Substitutions in a minibinder designed against a ribonuclease P protein

The target was the ribonuclease P protein component of a Pseudomonadota bacterium, possibly a single domain of it.

Target sequence: MGAADVAATLKAGKPVRTPAGLVLYRRPNEVGYARLGLIIPKRLVRTAVARNRIRRLAREAFRLEQLRLGGVDCVVRMTRPLGDGELRLADFQALMRRAADA

Starting binder sequence: SKDPKDMDFDELSMFARSKLVTGYALLRKVRKDKKDKEAIRELKKVIRIVNRLIVVLAERVKREGLPERKAELEYLLDSAKEGLKEFEEAVQ

In silico complex, binder last:
Amino acid sequence: MGAADVAATLKAGKPVRTPAGLVLYRRPNEVGYARLGLIIPKRLVRTAVARNRIRRLAREAFRLEQLRLGGVDCVVRMTRPLGDGELRLADFQALMRRAADA
Amino acid sequence: SKDPKDMDFDELSMFARSKLVTGYALLRKVRKDKKDKEAIRELKKVIRIVNRLIVVLAERVKREGLPERKAELEYLLDSAKEGLKEFEEAVQ
Repeated sequence: MGAADVAATLKAGKPVRTPAGLVLYRRPNEVGYARLGLIIPKRLVRTAVARNRIRRLAREAFRLEQLRLGGVDCVVRMTRPLGDGELRLADFQALMRRAADA
Repeated sequence: SKDPKDMDFDELSMFARSKLVTGYALLRKVRKDKKDKEAIRELKKVIRIVNRLIVVLAERVKREGLPERKAELEYLLDSAKEGLKEFEEAVQ
């Protein structure tokens, strides 16, 4: 997804939330398959290693759930720090499955 | 139209992806309105196609020598099996 598509999805997209501090904004697209954008603020995840791990998990979850999501643009954004926990593949899969069902 | 076993890799991949996307769209309709007879009928058609796809994909995975192609076929096979389970549950 390009920057314009990310911005449009954040502005007009319908949000889906989970207890893990993740939000997915979702907007129908014209290309007919799901696309993923990620926003992992440096202020919430301070190291590049940690950010890259989160990106890898989100992309893997997206690969697994992409066909279920259908023709939508999806932007996943972190909304709060991880605290003592860590994000897992299942957290992203749950978010995406909730978005597919909404 | 063309039998999945006669499709080349690109054709089979595109066809499988298209049918699964269609199946999930129909699944959503059926879940929202269990009395939508047309959506149920169409989902049953997808179920038949996906059953056929699973057979063909399983055979192709065994014969595929290119690692990246094998990985795609395995992904599609796994996705088809998971989709089929959900589709069948919805029409019961």

All structures and binding effects described here, however plausible, were computed and not measured.

Round 1. The substitution R28E, in helix 1 of the binder, was predicted to impair binding. Arg28 had only grazed Arg68 and Ala100 of the target, yet with glutamate in its place the binder could not be positioned reliably. Such marginal contacts did not explain the loss. The charge reversal may have mattered, since the target's Ala100 is followed by the acidic Asp101. The starting design remained the baseline.

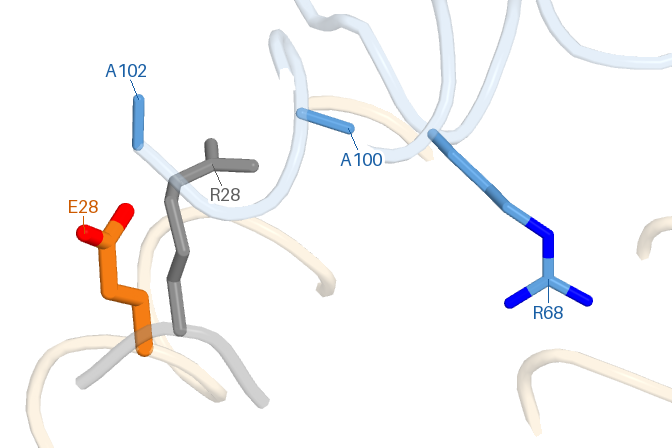
Close-up of R28E, with the old side chain in gray, the new one in orange, and target residues Arg68, Ala100 and Ala102 in blue. The close-ups each come from a single predicted structure, whose polar contacts are dashed; the text counts only contacts that most of the models share.

Round 2. With R17M, also in helix 1, predicted binding was weaker. The binder's Arg17 had rested against Leu67, a hydrophobic residue on a target helix, whereas the variant had no well-defined bound arrangement. Methionine offers a flexible, nonpolar chain much like the stem of arginine, so the result suggested that the charged end of the side chain also contributed. Arg17 was retained.

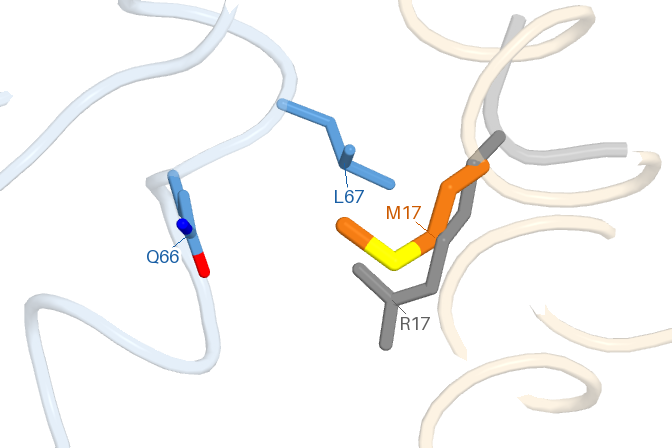
Binder substitution R17M beside target residues Gln66 and Leu67.

Round 3. R17V was predicted to be damaging. The contact between binder Arg17 and target Leu67 gave way to an uncertain complex. Valine is short, branched and uncharged, and it probably supplied neither the reach nor the polar tip of arginine. The baseline was unchanged.

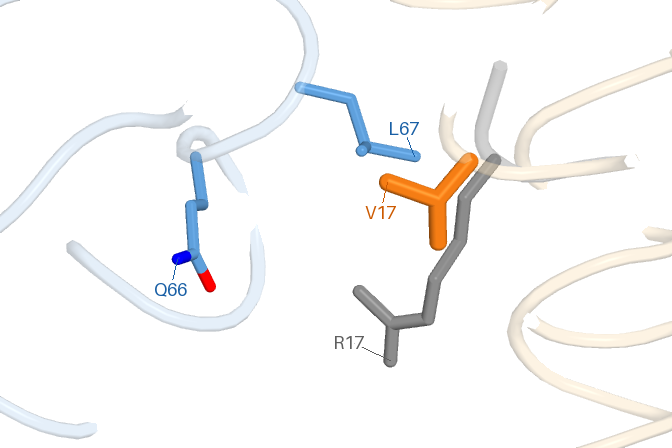
The R17V site, drawn with Gln66 and Leu67 of the target.

Round 4. Introducing R17W was predicted to weaken binding. Tryptophan offered a broad nonpolar face that might have covered target Leu67 as arginine had, but no dependable docking emerged. With flexible, small and bulky hydrophobic residues all faring worse than arginine, hydrophobicity alone appeared insufficient at this position. The substitution was discarded.

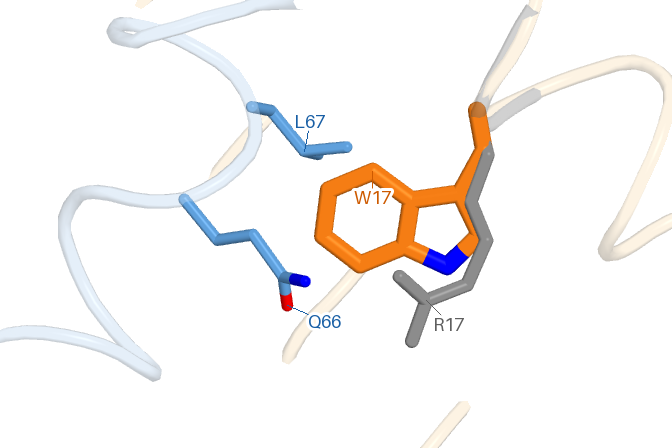
R17W superimposed on the baseline pose, near target Gln66 and Leu67.

Round 5. Predicted binding was weaker after V21A. Val21, one turn along binder helix 1 from Arg17, had also lain against target Leu67, and the alanine variant lacked a settled position on the target. A lone methyl group was probably too small to maintain the nonpolar cover around that leucine. Val21 stayed in the baseline.

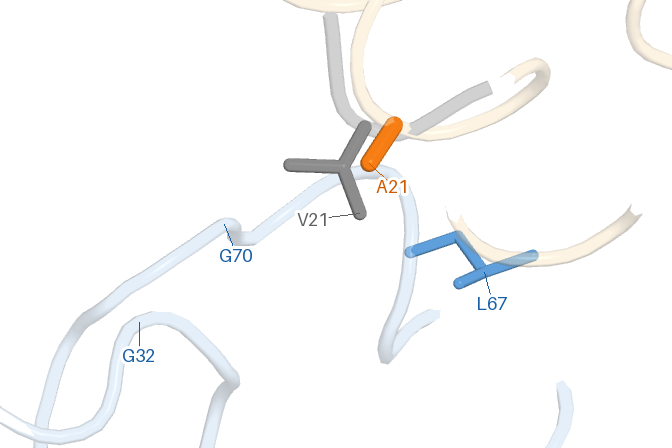
Binder substitution V21A with target residues Gly32, Leu67 and Gly70.

Round 6. The substitution L20I was predicted to improve binding. Leu20 in binder helix 1 had been in contact with target Leu67, and Ile20 kept the same partner, so the contacts did not account for the gain. The two side chains are equal in size but branch at different carbons, and isoleucine may simply have fitted the surface more closely. This variant became the baseline.

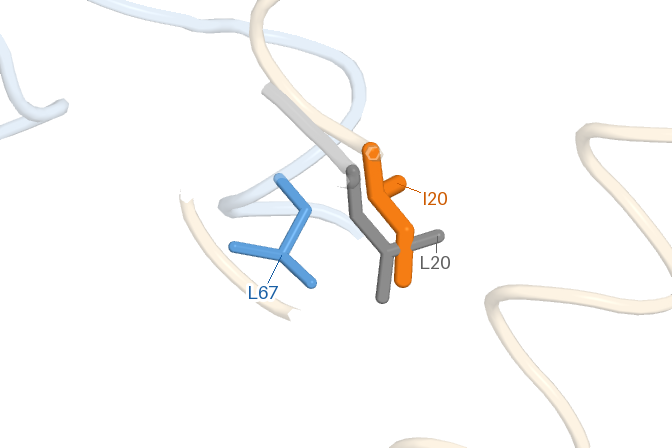
Binder substitution L20I next to Leu67 of the target.

Round 7. Y75L, in binder helix 3, was predicted to be tolerated, with little change in binding. Tyr75 had formed a hydrogen bond to the backbone of target Arg63 and had leaned on Leu64 and Leu67. Leu75 gave up the hydrogen bond and the Leu67 contact, and instead nestled against Arg63 and Leu64. This implied that the tyrosine hydroxyl was dispensable and that nonpolar contact with the target helix could suffice. As there was no clear gain, Tyr75 was kept.

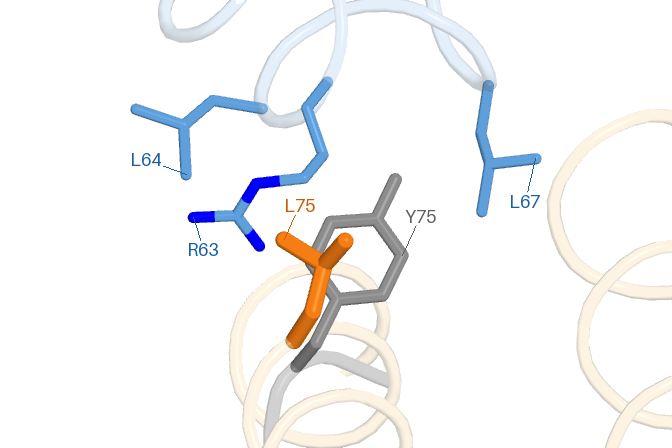
The Y75L site with target residues Arg63, Leu64 and Leu67.

Round 8. Predicted binding was essentially unchanged by E82D. Glu82, in binder helix 3, had formed salt bridges with target Arg68 and Arg97, while aspartate, shorter by a methylene group, made no persistent contact with the target. These ion pairs therefore seemed to add little, perhaps because water competes well for exposed charges. Aspartate also preserved the negative charge, which may still have complemented the arginines from a distance. The baseline retained Glu82.

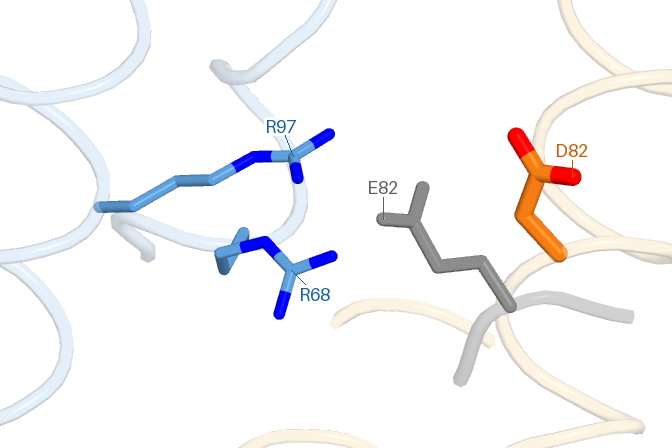
Binder substitution E82D, shown with target Arg68 and Arg97.

Round 9. Y24D was predicted to be severely damaging. The ring of Tyr24, in binder helix 1, had lain across target Leu67 and Arg68, and the aspartate variant could not be docked with any certainty. Although an acid might seem a natural partner for arginine, the result suggested that this site needed a broad surface against the leucine and the arginine side chain. Aspartate removed that surface, put a charge beside a hydrophobic residue, and is also a poor helix former. It was not carried forward.

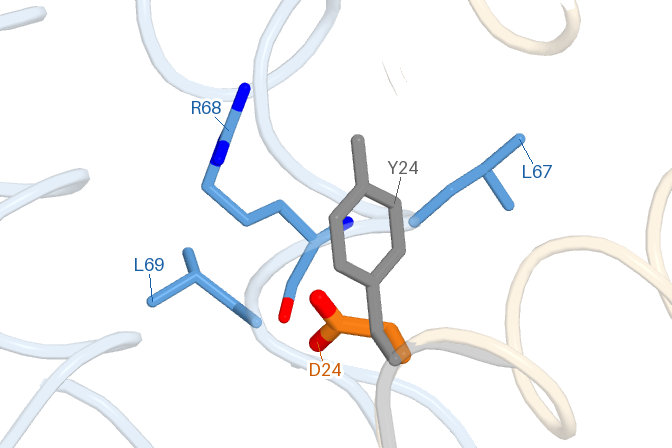
Y24D overlaid on the baseline pose, with target residues Leu67, Arg68 and Leu69.

Round 10. Together, Y24T and E86Q were predicted to impair binding greatly. In the baseline, binder Tyr24 had contacted target Leu67 and Arg68, while Glu86 in helix 3 had formed a salt bridge with Arg68 and sat near the similarly charged Asp101 of the target. The variant had no reliable bound structure. Threonine removed the ring and glutamine removed the charge, so Arg68 probably lost both nonpolar and ionic support, outweighing any relief of repulsion from Asp101. The effects could not be separated, and neither substitution was kept.

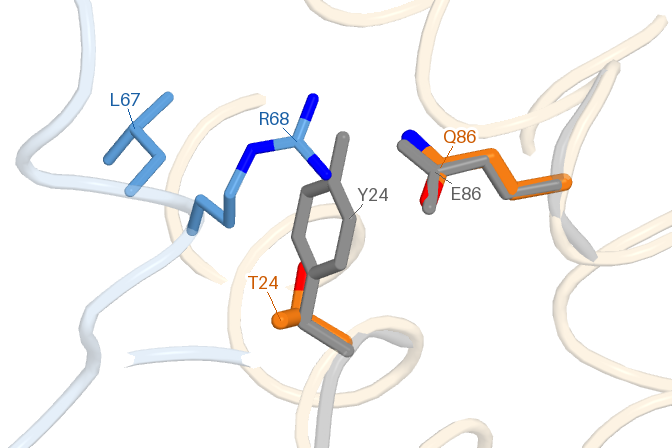
Y24T and E86Q placed on the baseline pose, beside target Leu67 and Arg68.

Round 11. R31K was predicted to be neutral for binding. Arg31, in binder helix 1, had formed a salt bridge with target Asp101, whereas Lys31 found no lasting partner on the target. Elsewhere, binder Tyr75 gained a packing contact with target Arg63. Either that contact offset the loss or the salt bridge had been of minor importance while a positive charge remained. Arg31 was left in place.

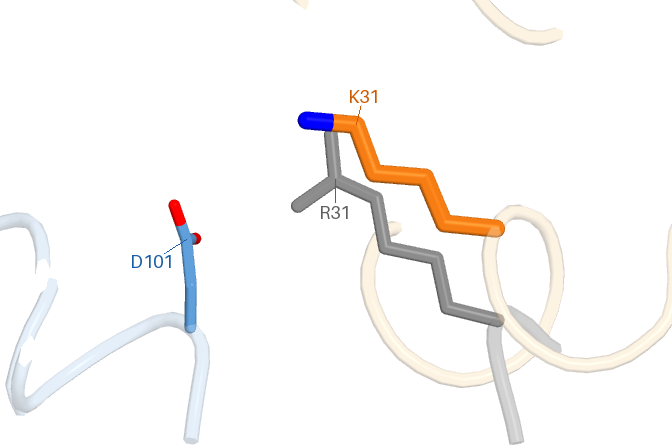
Binder substitution R31K and target residue Asp101.

Round 12. The combination of V21M and Y24F was predicted to be strongly advantageous. Val21 had touched only Leu67 of the target, while the longer Met21 kept that contact and extended to Gly70 in the adjoining loop. Tyr24 had contacted target Leu67 and Arg68, and Phe24 remained against Arg68. Farther along helix 1, binder Lys32 gained a hydrogen bond to the backbone of target Ala102, although binder Arg31 came close to the like charge of target Arg68. Methionine plausibly filled the space left open by glycine, which has no side chain, while phenylalanine preserved the ring without a hydroxyl that needed a polar partner. Neither substitution was tested alone, so the gain belonged to the pair. Both entered the baseline.

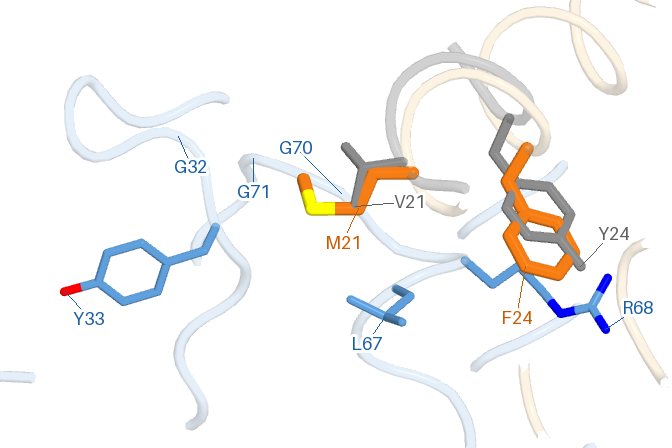
V21M and Y24F with target residues Gly32, Tyr33, Leu67, Arg68, Gly70 and Gly71.

Round 13. With F24I and Y75H, predicted binding was much weaker. Binder Phe24 had rested on target Arg68, and Tyr75 had combined its hydrogen bond to the Arg63 backbone with packing against Arg63, Leu64 and Leu67. No convincing complex was obtained for the variant. Isoleucine lacks the flat face of an aromatic ring, and histidine brought a smaller, more polar ring to a largely nonpolar patch. Either or both could have been responsible, and the baseline stood.

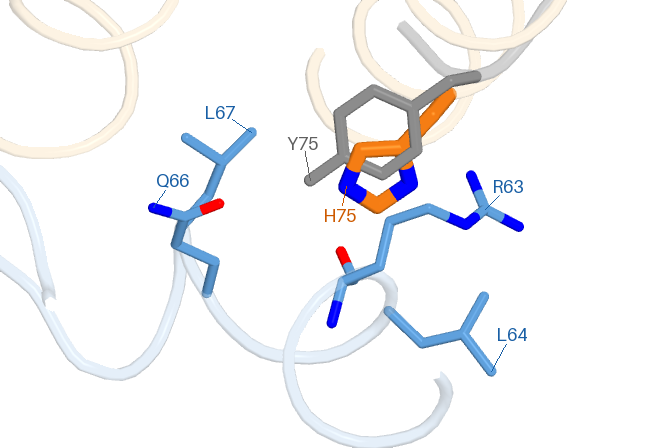
The Y75H substitution with Arg63, Leu64, Gln66 and Leu67 of the target.

Round 14. M21F was predicted to cause a large loss of binding. Met21 had spanned target Leu67 and Gly70, but with phenylalanine the binder's placement became uncertain. A rigid ring probably could not follow the surface where the target helix turns into a loop, as a slender, flexible chain could. Taken with the earlier alanine variant, this suggested that position 21 had both a lower and an upper limit on bulk. Met21 was retained.

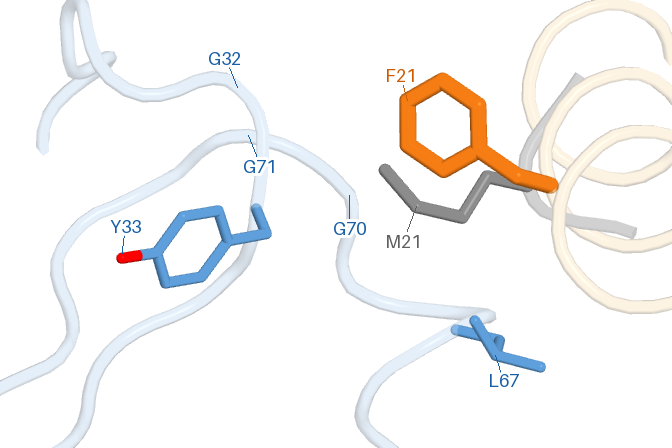
Binder substitution M21F among target residues Gly32, Tyr33, Leu67, Gly70 and Gly71.

Round 15. The pair F24L and L76K was predicted to be highly damaging. Binder Phe24 had lain against target Arg68, and Leu76 in helix 3 had only brushed target Leu67; the variant yielded no trustworthy binding mode. Every variant lacking an aromatic residue at position 24 had fared much worse, which was consistent with a need for a ring over Arg68. However, Lys76 also introduced a charge near the hydrophobic patch and may have disturbed the binder's own packing, so the loss could not be assigned to Leu24 alone. Both substitutions were dropped.

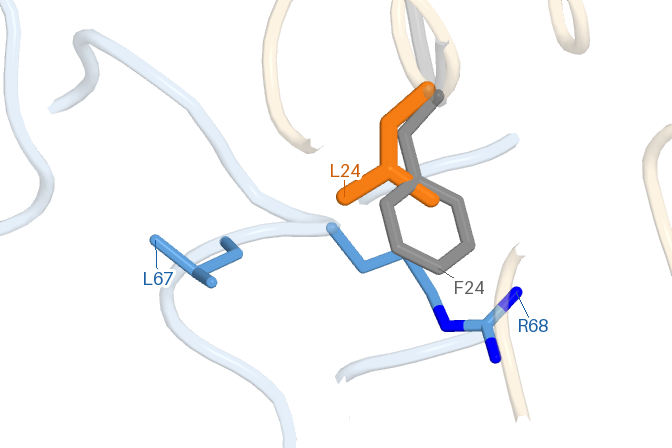
F24L superimposed on the baseline pose, near target Leu67 and Arg68.

Round 16. Predicted binding became far weaker with E86K. Binder Glu86 had formed a salt bridge with target Arg68, and the lysine variant had no clearly defined position on the target. Reversing the charge presumably turned attraction into repulsion on a surface that also carries the target's Arg97. This single substitution supported the value of an acid at position 86, in keeping with the result for the pair that included E86Q. Glu86 remained in the baseline.

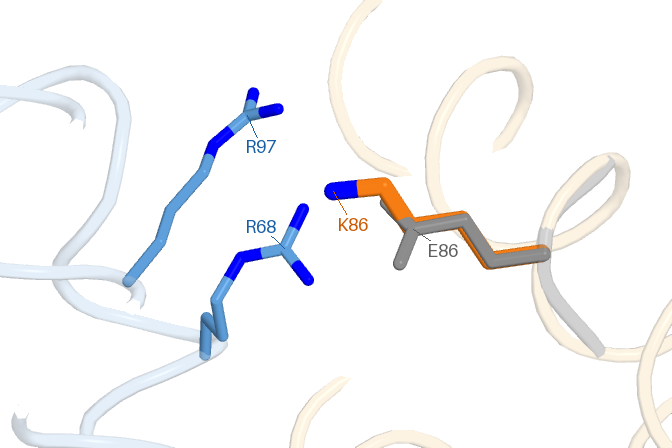
E86K overlaid on the baseline pose, with target Arg68 and Arg97.

Round 17. D6E and R17K together were predicted to be tolerated, leaving binding about the same. Position 6, in a binder loop, made no sustained contact with the target as either aspartate or glutamate. Lys17 lay against target Leu67 just as Arg17 had. Unlike the methionine, valine and tryptophan tried in the starting design, lysine preserved both a long aliphatic stem and a positive tip, which suggested that this combination was what the position required. The pair offered no advantage and was not adopted.

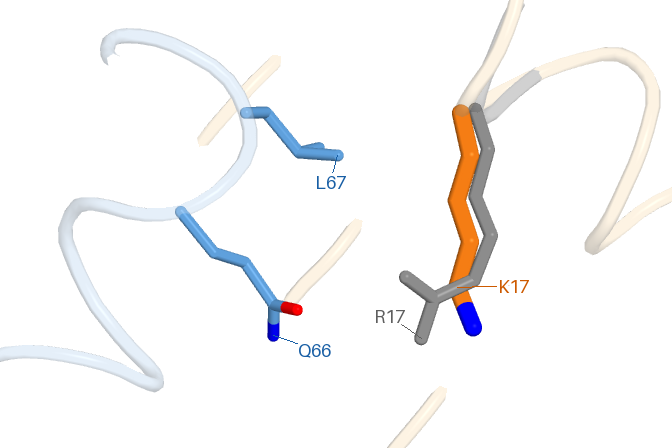
Binder substitution R17K beside Gln66 and Leu67 of the target.

Round 18. Y75F was predicted to be advantageous. Tyr75 had been hydrogen bonded to the backbone of target Arg63 and in contact with Arg63, Leu64 and Leu67. Phe75 no longer engaged Arg63, but stayed against the leucines and added a contact with target Gln66. Removing the hydroxyl may have freed the ring to settle more favorably on the helix and avoided the cost of stripping water from a polar group. This agreed with the tolerance of Leu75, which also lacked the hydrogen bond but did not reach Leu67. The variant became the baseline.

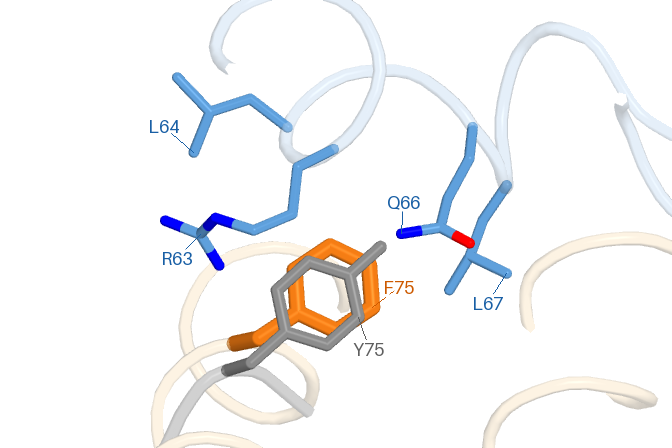
The Y75F site with target residues Arg63, Leu64, Gln66 and Leu67.

The best design overall carried L20I, V21M, Y24F and Y75F. Its predicted binding was much stronger than that of the starting design, and its interface was modelled with confidence.

Final binder sequence: SKDPKDMDFDELSMFARSKIMTGFALLRKVRKDKKDKEAIRELKKVIRIVNRLIVVLAERVKREGLPERKAELEFLLDSAKEGLKEFEEAVQ

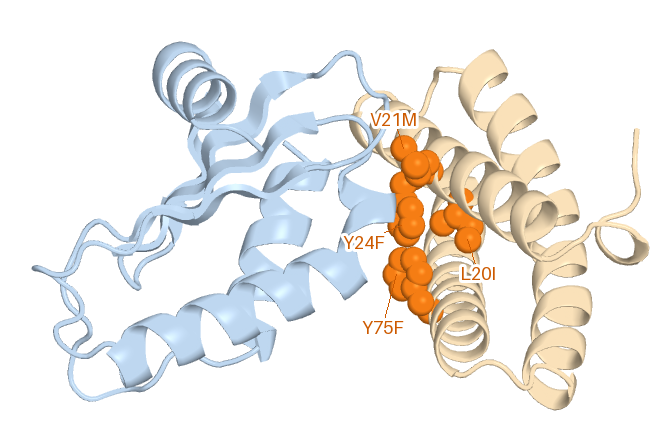
The whole final complex, with the target in pale blue, the binder in pale orange, and side chains that differ from the start as orange spheres.

For this target, the predictions favored a close nonpolar fit around Leu67, which in the final model was contacted by binder Arg17, Ile20, Met21, Phe24 and Phe75. Position 17 favored a long, positively charged side chain, with arginine also forming a hydrogen bond to target Gln66. Isoleucine was preferred to leucine at position 20. The best designs paired a flexible methionine at 21, reaching target Gly70, with an aromatic ring at 24, lying over target Leu67 and Arg68. Position 75 accepted leucine or tyrosine but did best with phenylalanine against target Leu64, Gln66 and Leu67.

Around this core, the predictions favored glutamate at binder position 86 to pair with target Arg68, and arginine over glutamate at 28, which in the final model joined binder Lys32 in hydrogen bonding to the backbone of target Ala102. The salt bridges of binder Arg31 with target Asp101 and binder Glu82 with target Arg97 appeared less critical, since shorter residues of the same charge were tolerated. The changes to avoid, on these predictions, were a hydrophobic replacement at 17, alanine or a bulky ring at 21, loss of the ring at 24, and charge reversal at 28 or 86.